User: How does a small helical binder cover a long, mostly hydrophobic surface while accommodating the charges and polar groups scattered along it? The site belongs to an HTH merR-type domain-containing protein from Bacillus.

Target sequence: MTTGDVKKVTGLTERTIRYYSELNLITPKRNNIGQIHLSRKDLLDLIKILNLKIVGKNFKFIGSLNLNELSIKDTSLQLDEMYNDLECVLISLNHLENSNDEDSILNALKLAHVVNDKYMMKRGYL

Starting minibinder: MSERAREVYTAWLEILRAIERYLEQILAIFRAEGASEEQIERLRSLLRLVRKLIRFAEEERRRAERQ

Here is the predicted structure of the unmutated complex.
Amino acid sequence: MTTGDVKKVTGLTERTIRYYSELNLITPKRNNIGQIHLSRKDLLDLIKILNLKIVGKNFKFIGSLNLNELSIKDTSLQLDEMYNDLECVLISLNHLENSNDEDSILNALKLAHVVNDKYMMKRGYL
Amino acid sequence: MSERAREVYTAWLEILRAIERYLEQILAIFRAEGASEEQIERLRSLLRLVRKLIRFAEEERRRAERQ
Repeated sequence: MTTGDVKKVTGLTERTIRYYSELNLITPKRNNIGQIHLSRKDLLDLIKILNLKIVGKNFKFIGSLNLNELSIKDTSLQLDEMYNDLECVLISLNHLENSNDEDSILNALKLAHVVNDKYMMKRGYL
Repeated sequence: MSERAREVYTAWLEILRAIERYLEQILAIFRAEGASEEQIERLRSLLRLVRKLIRFAEEERRRAERQ
């Protein structure tokens, strides 16, 4: 796939793809007319990177990894843990909708802070 | 209390919308690469949950702005 194909399908920009290449996380090649192409391995490595970013890993941490030693399944299991945590948050917030006392509000905010700290702290952005 | 709640829901929305975008990107790659039905359905289930949280957080922030 060219970088244009990847952007059309996924929304990932050429800037983001180039940044991952600079970190040696992927190794895209140029074709005969100078277009940058991503191999099947590059696309699978993008899945690993995106799974780690979803669970709150920054680019410094991701750049320190050997992606060949990670499976897509291993990174996807972290998404299952996130699902369970977010489901608990949804249940707690639905309870708050039905009960508007001060203790219920404070408990929901406390849970939201715990989940936010677990997943949202210090994300690396381009 | 409503101001603090509004700030928390605003922070959540920024992060939840980023997660939604990443999940959509991964799902698009999975479809292009022929990932298993199990992997696709797990990702779809997570995406549905994230979208529910976005809708809920938007409504609760709107309620907090009215108070």

Reply: The binder lays two helices across the site. The first runs from target Leu109 past Ile54 to Arg40, and the second follows target Leu79 through Glu97. All structures and effects on binding here come from computation, not experiment.

User: Is Ile15Gln + Leu43Ile tolerated without loss of affinity?

Reply: Yes, and predicted affinity even improves greatly, making this the working design. On the first helix, Ile15 touches target Asn116 and Met120, whereas Gln15 lies against Met120 and Met121. On the second, binder position 43 gives up a marginal contact with target Leu79. An amide may suit the partly polar surroundings of position 15, but neither substitution is tested alone.

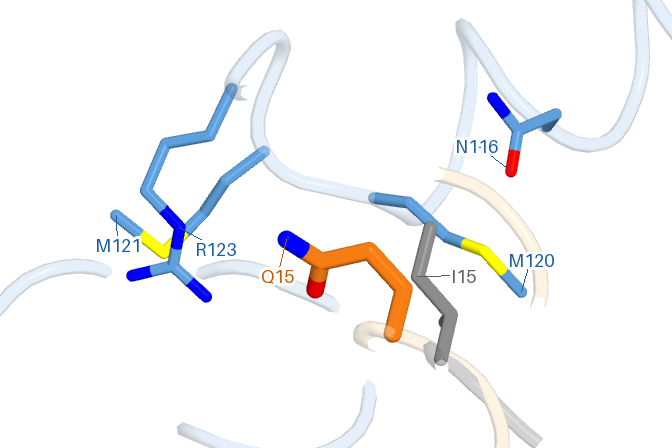
Ile15Gln, with the old side chain gray, the new one orange, and target Asn116, Met120, Met121 and Arg123 blue. These views use one predicted model apiece and draw its polar contacts as dashes; the text goes by what most predictions agree on, which may be fewer bonds.

User: Characterise the effect of Ala32Asp + Leu49Glu on binding.

Reply: Unfavourable: predicted binding suffers badly, and the binder sits differently. Leu49 nestles among target Tyr83, Leu86, Glu87 and Leu90, while Glu49 only grazes Leu90 and Asn94. Binder position 32 makes little contact either way. A carboxylate among leucines and beside another glutamate is plausibly costly, though Asp32 may contribute.

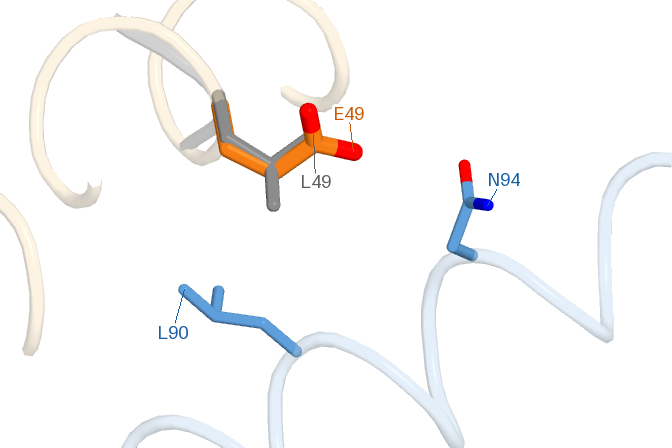
Leu49Glu near target Leu90 and Asn94, with the old binder laid onto the new pose.

User: Is binding increased, decreased or unchanged by Lys52Met?

Reply: Decreased sharply, in the prediction. Lys52, on the second helix, rests against target Leu90, but the variant cannot be placed reliably. That one contact does not explain so large a loss.

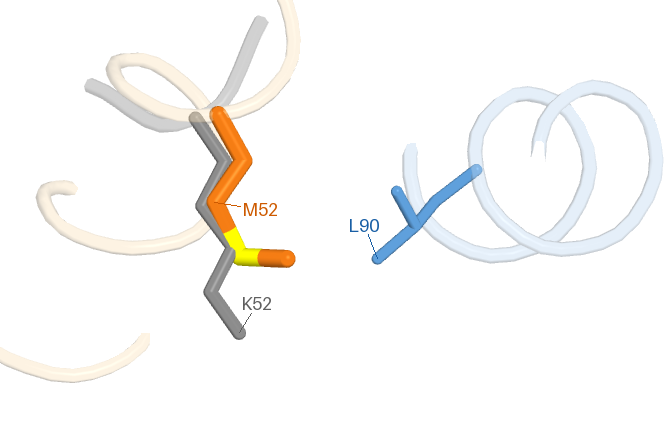
Lys52Met beside target Leu90.

User: Does affinity survive Leu23Glu + Glu33Trp?

Reply: No, predicted affinity falls, and the binder shifts. Glu23 keeps the leucine's contact with target Ile54 and hydrogen-bonds to Tyr83. Trp33 still touches target Arg40 and Leu43 and adds Leu44, but forfeits the salt bridge to Arg40. Either that loss or a charge beside target Ile54 could be responsible.

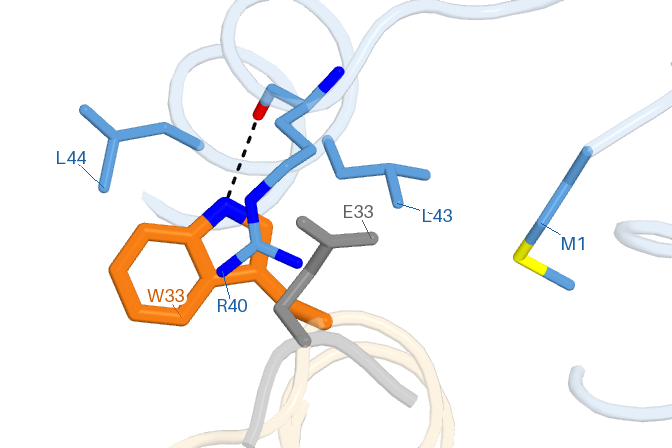
Glu33Trp with target Arg40, Leu43 and Leu44.

User: How would you characterise Ser45Arg?

Reply: Neutral: modelled binding is essentially unaltered. Ser45 hardly reaches target Tyr83, while arginine lies against it and forms a salt bridge with Asp80. Binder Arg42 already pairs with that aspartate, so a second partner may add little.

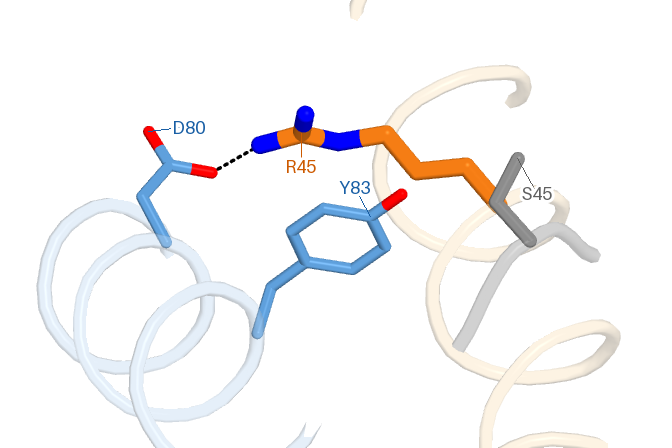
Ser45Arg with target Asp80 and Tyr83.

User: Classify the effect of Gln15Trp.

Reply: Predicted binding is about unchanged, so glutamine stays. The indole keeps target Met120, loses Met121 and reaches Met82, Leu86 and Tyr119. Contacts lost elsewhere, including binder Leu46 with target Met82, may offset the extra packing.

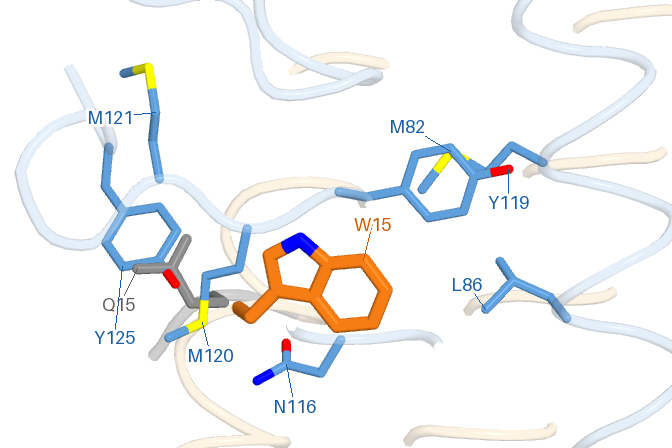
Gln15Trp among target Met82, Leu86, Tyr119, Met120 and Met121.

User: Is Ala28Thr tolerated?

Reply: Yes, and computed affinity rises greatly, so it joins the working design. Both residues sit on the first helix against target Val9 and Thr10, where the larger threonine may fit more snugly. The benefit could also be indirect: binder Gln25 gains a hydrogen bond to the backbone of target Gly11, and binder Trp12 and Ile19 reach target Leu93 and Met82, respectively.

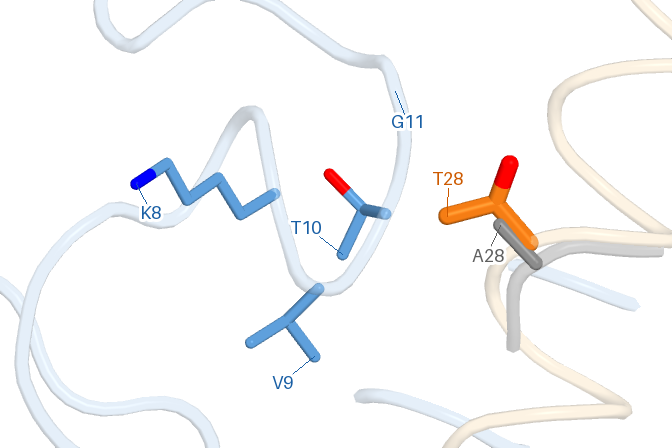
Ala28Thr beside target Lys8, Val9, Thr10 and Gly11.

User: Characterise the effect of Val8Phe + Ile43Tyr.

Reply: Favourable: predicted binding improves, and both are carried forward. Val8 has no lasting contact, whereas Phe8 covers target Ala112, His113 and Asn116. Ile43 only brushes target Leu79, while Tyr43 packs against it and hydrogen-bonds to Asn51. Both rings seem to span gaps that shorter side chains leave open, though this trial cannot divide the credit.

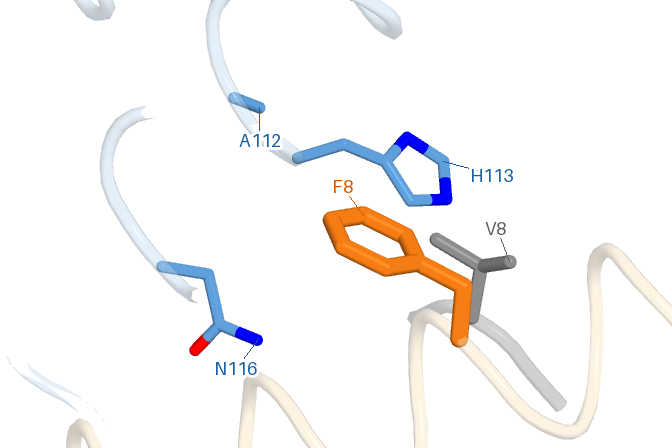
Val8Phe with target Ala112, His113 and Asn116.

User: Does Ile29Met + Phe56Tyr increase binding, decrease it or leave it unchanged?

Reply: It leaves computed binding about unchanged. Met29 meets the same target residues as isoleucine: Thr10, Leu43, Leu46 and Ile47. Tyr56, like phenylalanine, rests on target Leu93. Both appear to preserve the existing nonpolar packing, and neither is kept.

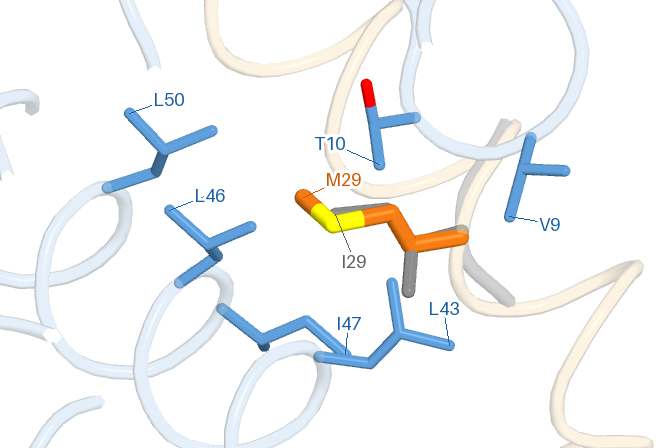
Ile29Met among target Thr10, Leu43, Leu46 and Ile47.

User: Is Glu33Arg + Phe56Trp tolerated without loss of affinity?

Reply: Yes, with predicted affinity about the same. Arg33 touches target Leu44 in place of Leu43 and loses the salt bridge to Arg40, while Trp56 stays on target Leu93. The bridge therefore looks dispensable, at least in this pairing.

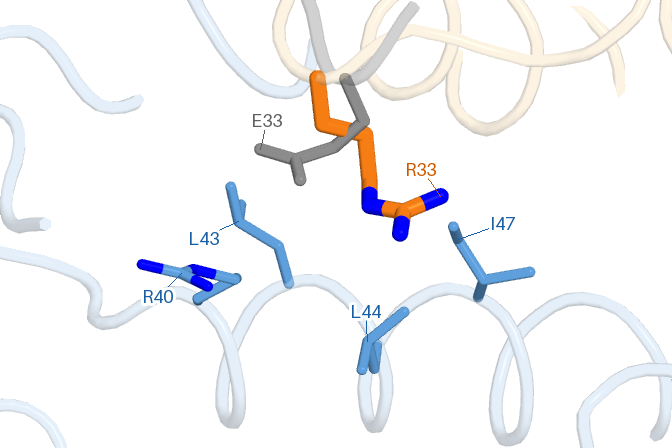
Glu33Arg near target Arg40, Leu43 and Leu44.

User: What is the effect of Glu14Arg + Phe56Tyr?

Reply: Neutral: expected binding is unaltered. Glu14 has no stable partner, whereas Arg14 reaches target Tyr125, and Tyr56 again keeps target Leu93. The new contact lies at the end of the target chain, where mobility may limit its value.

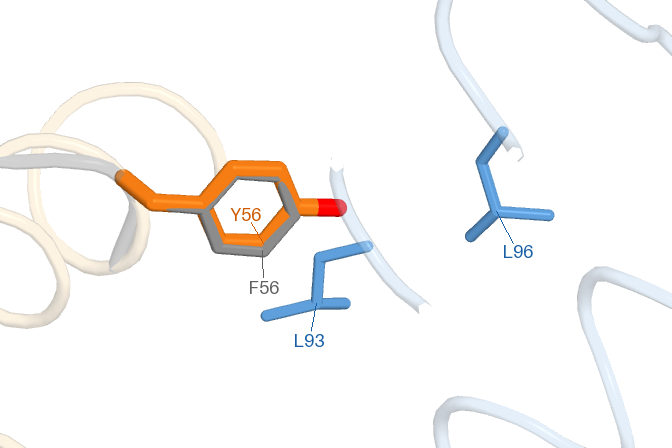
Phe56Tyr beside target Leu93 and Leu96.

User: Classify the effect of Ile29Trp + Arg42Tyr.

Reply: Predicted binding is greatly decreased. Trp29 trades target Leu46 for Val9, and nearby binder Gln25 loses its hold on target Gly11 and Leu12. Tyr42 hydrogen-bonds to target Asp80, but lacks arginine's salt bridge there and its hydrogen bonds to Ser76. Crowding by the indole, the lost charge pair, or both could account for this.

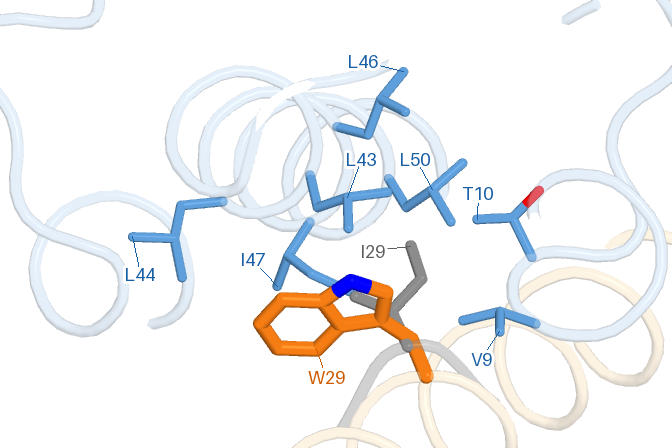
Ile29Trp among target Val9, Thr10, Leu43, Leu46 and Ile47.

User: Does affinity hold with Gln15Leu + Tyr43Thr?

Reply: No, modelled affinity drops. Leu15 lies against target Asn116, Tyr119 and Met120, but cannot make the hydrogen bond that Gln15 now donates to the Tyr119 backbone. Thr43 loses tyrosine's contacts with target Asn51 and Leu79. Since binder position 15 accepts tryptophan, shortening position 43 is a plausible cause, though it is not isolated.

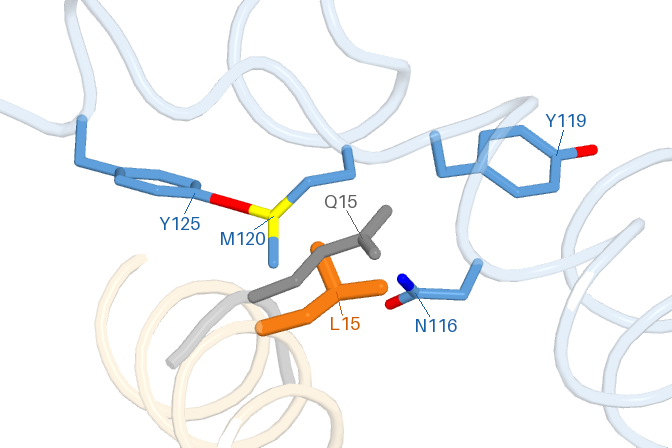
Gln15Leu with target Asn116, Tyr119 and Met120.

User: Characterise the effect of Gln15Ala + Gln25Ser.

Reply: Neutral: predicted binding hardly moves. Ala15 loses the hydrogen bond to target Tyr119 but touches Met120 and Tyr125. Ser25 stays against target Leu12 and bonds to the backbone of Thr10 instead of Gly11. New packing by binder Leu16 and Ile19 on target Met120 may compensate for the smaller side chains.

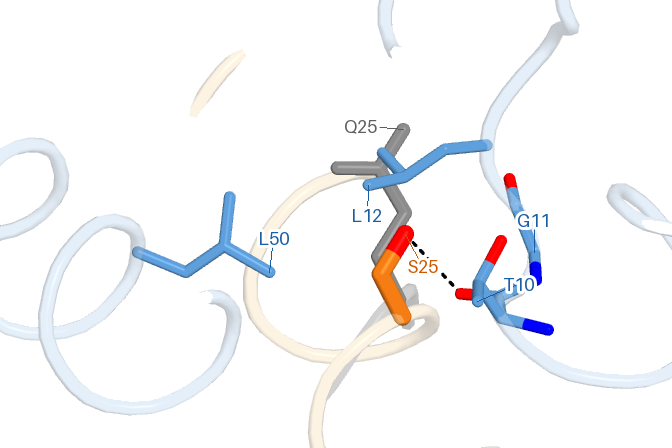
Gln25Ser near target Thr10, Gly11 and Leu12.

User: Is binding increased, decreased or unchanged by Ile26Lys?

Reply: Decreased severely, by prediction, and no dependable binding arrangement emerges. Ile26 sits mid-interface against target Leu50 and Asn51. Lysine would probably bury a charge there without an acidic partner to repay the loss of water.

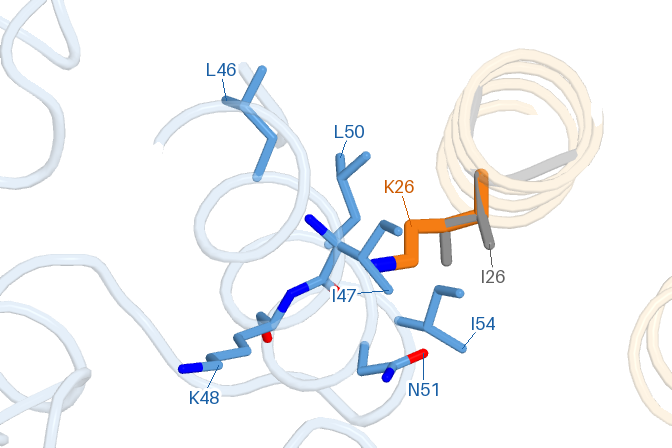
Ile26Lys laid onto the earlier design's pose, near target Ile47, Leu50, Asn51 and Ile54.

User: Is Ile29Gln tolerated?

Reply: No, computed affinity declines. Gln29 keeps target Leu43 and Ile47 and adds a hydrogen bond to that leucine's backbone, but loses Thr10 and Leu46. The bond apparently cannot repay putting an amide in a pocket that accepts isoleucine or methionine.

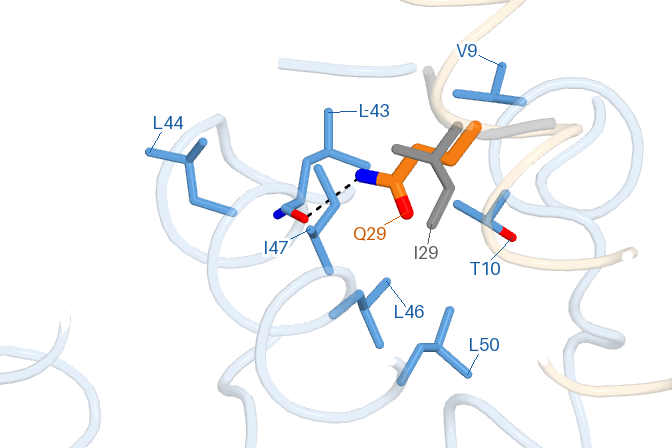
Ile29Gln among target Thr10, Leu43, Leu46 and Ile47.

User: How would you characterise Ala32Ser + Leu49Thr?

Reply: Neutral: modelled binding is much the same. Ser32, like alanine, only skims target Val9. Thr49 loses target Tyr83 and Leu90, keeps Leu86 and Glu87, and hydrogen-bonds to the latter. Small polar residues pass at these positions, suggesting that charge is the difficulty with the earlier acidic pair.

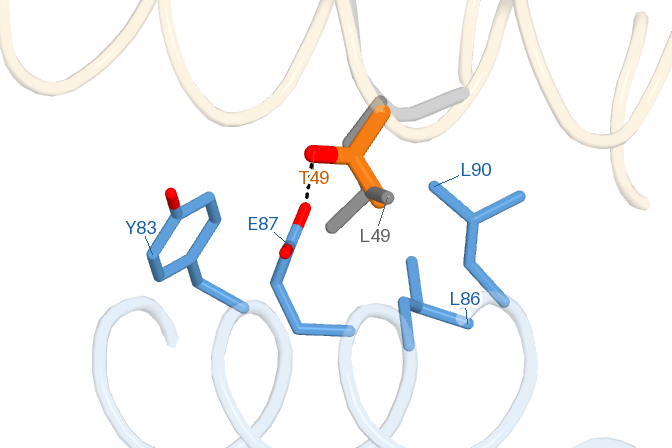
Leu49Thr with target Tyr83, Leu86, Glu87 and Leu90.

User: Classify the effect of Gln25Trp.

Reply: Predicted binding is decreased. Trp25 keeps target Leu12, adds Thr10 and Leu50, and bonds to the backbone of Thr10 instead of Gly11. Serine makes the same switch in a neutral trial, so the ring's bulk seems the likelier problem.

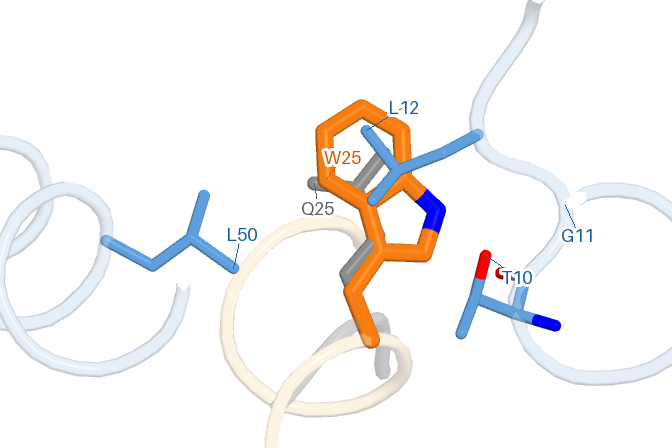
Gln25Trp near target Thr10, Gly11, Leu12 and Leu50.

User: Is Tyr9Val tolerated without loss of affinity?

Reply: Yes, with expected affinity about unchanged. Tyr9, early in the first helix, leans on target Leu109, which valine scarcely reaches. That contact seems to contribute little, and the working design keeps tyrosine.

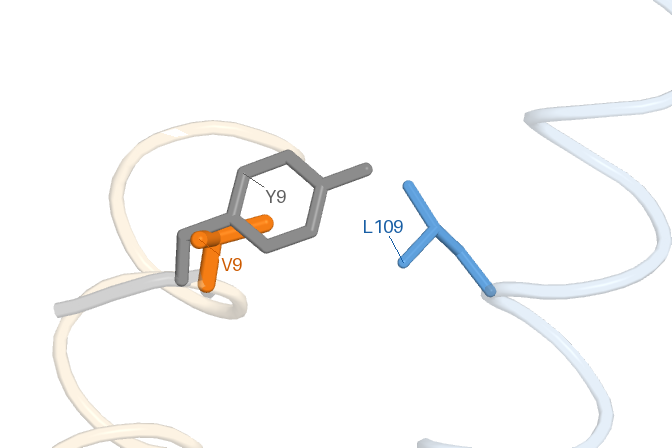
Tyr9Val beside target Leu109.

User: Which design ranks highest overall?

Reply: The one carrying Val8Phe + Ile15Gln + Ala28Thr + Leu43Tyr relative to the start, with far better predicted binding.

Its sequence is: MSERAREFYTAWLEQLRAIERYLEQILTIFRAEGASEEQIERYRSLLRLVRKLIRFAEEERRRAERQ

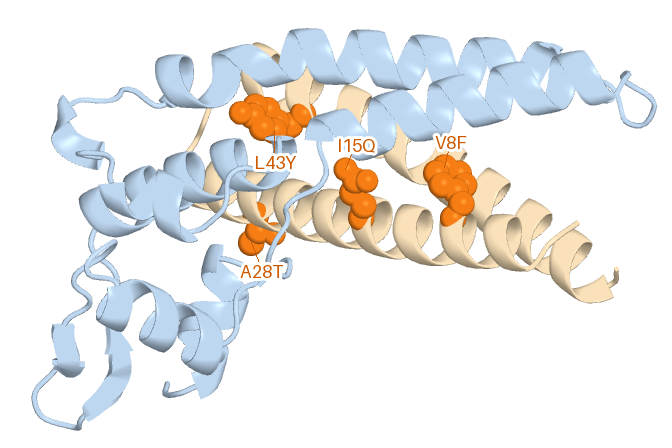
The final complex, with the target pale blue, the binder pale orange and side chains differing from the start as orange spheres.

User: What does this target want from a binder?

Reply: The predictions favour a hydrophobic core, with binder Ile26 against target Leu50 and a medium-sized nonpolar residue at position 29 against target Leu43, Leu46 and Ile47. Binder Trp12, Tyr22 and Leu53 extend that surface, though none is varied. Threonine at binder position 28 gives the only gain traceable to one substitution. Phe8 and Tyr43 are favoured together, reaching target His113 and Asn51, respectively.

Around this core, the predictions support a modestly sized hydrogen-bond donor at binder position 25, an uncharged residue at 49, and keeping Lys52 and probably Arg42. Position 15 accepts several sizes, and position 56 takes phenylalanine, tyrosine or tryptophan. They disfavour lysine at 26, glutamine at 29 and tryptophan at 25. On the weaker evidence of paired substitutions, they also argue against acids at 23, 32 and 49, tryptophan at 29 or 33, and shortening Tyr43.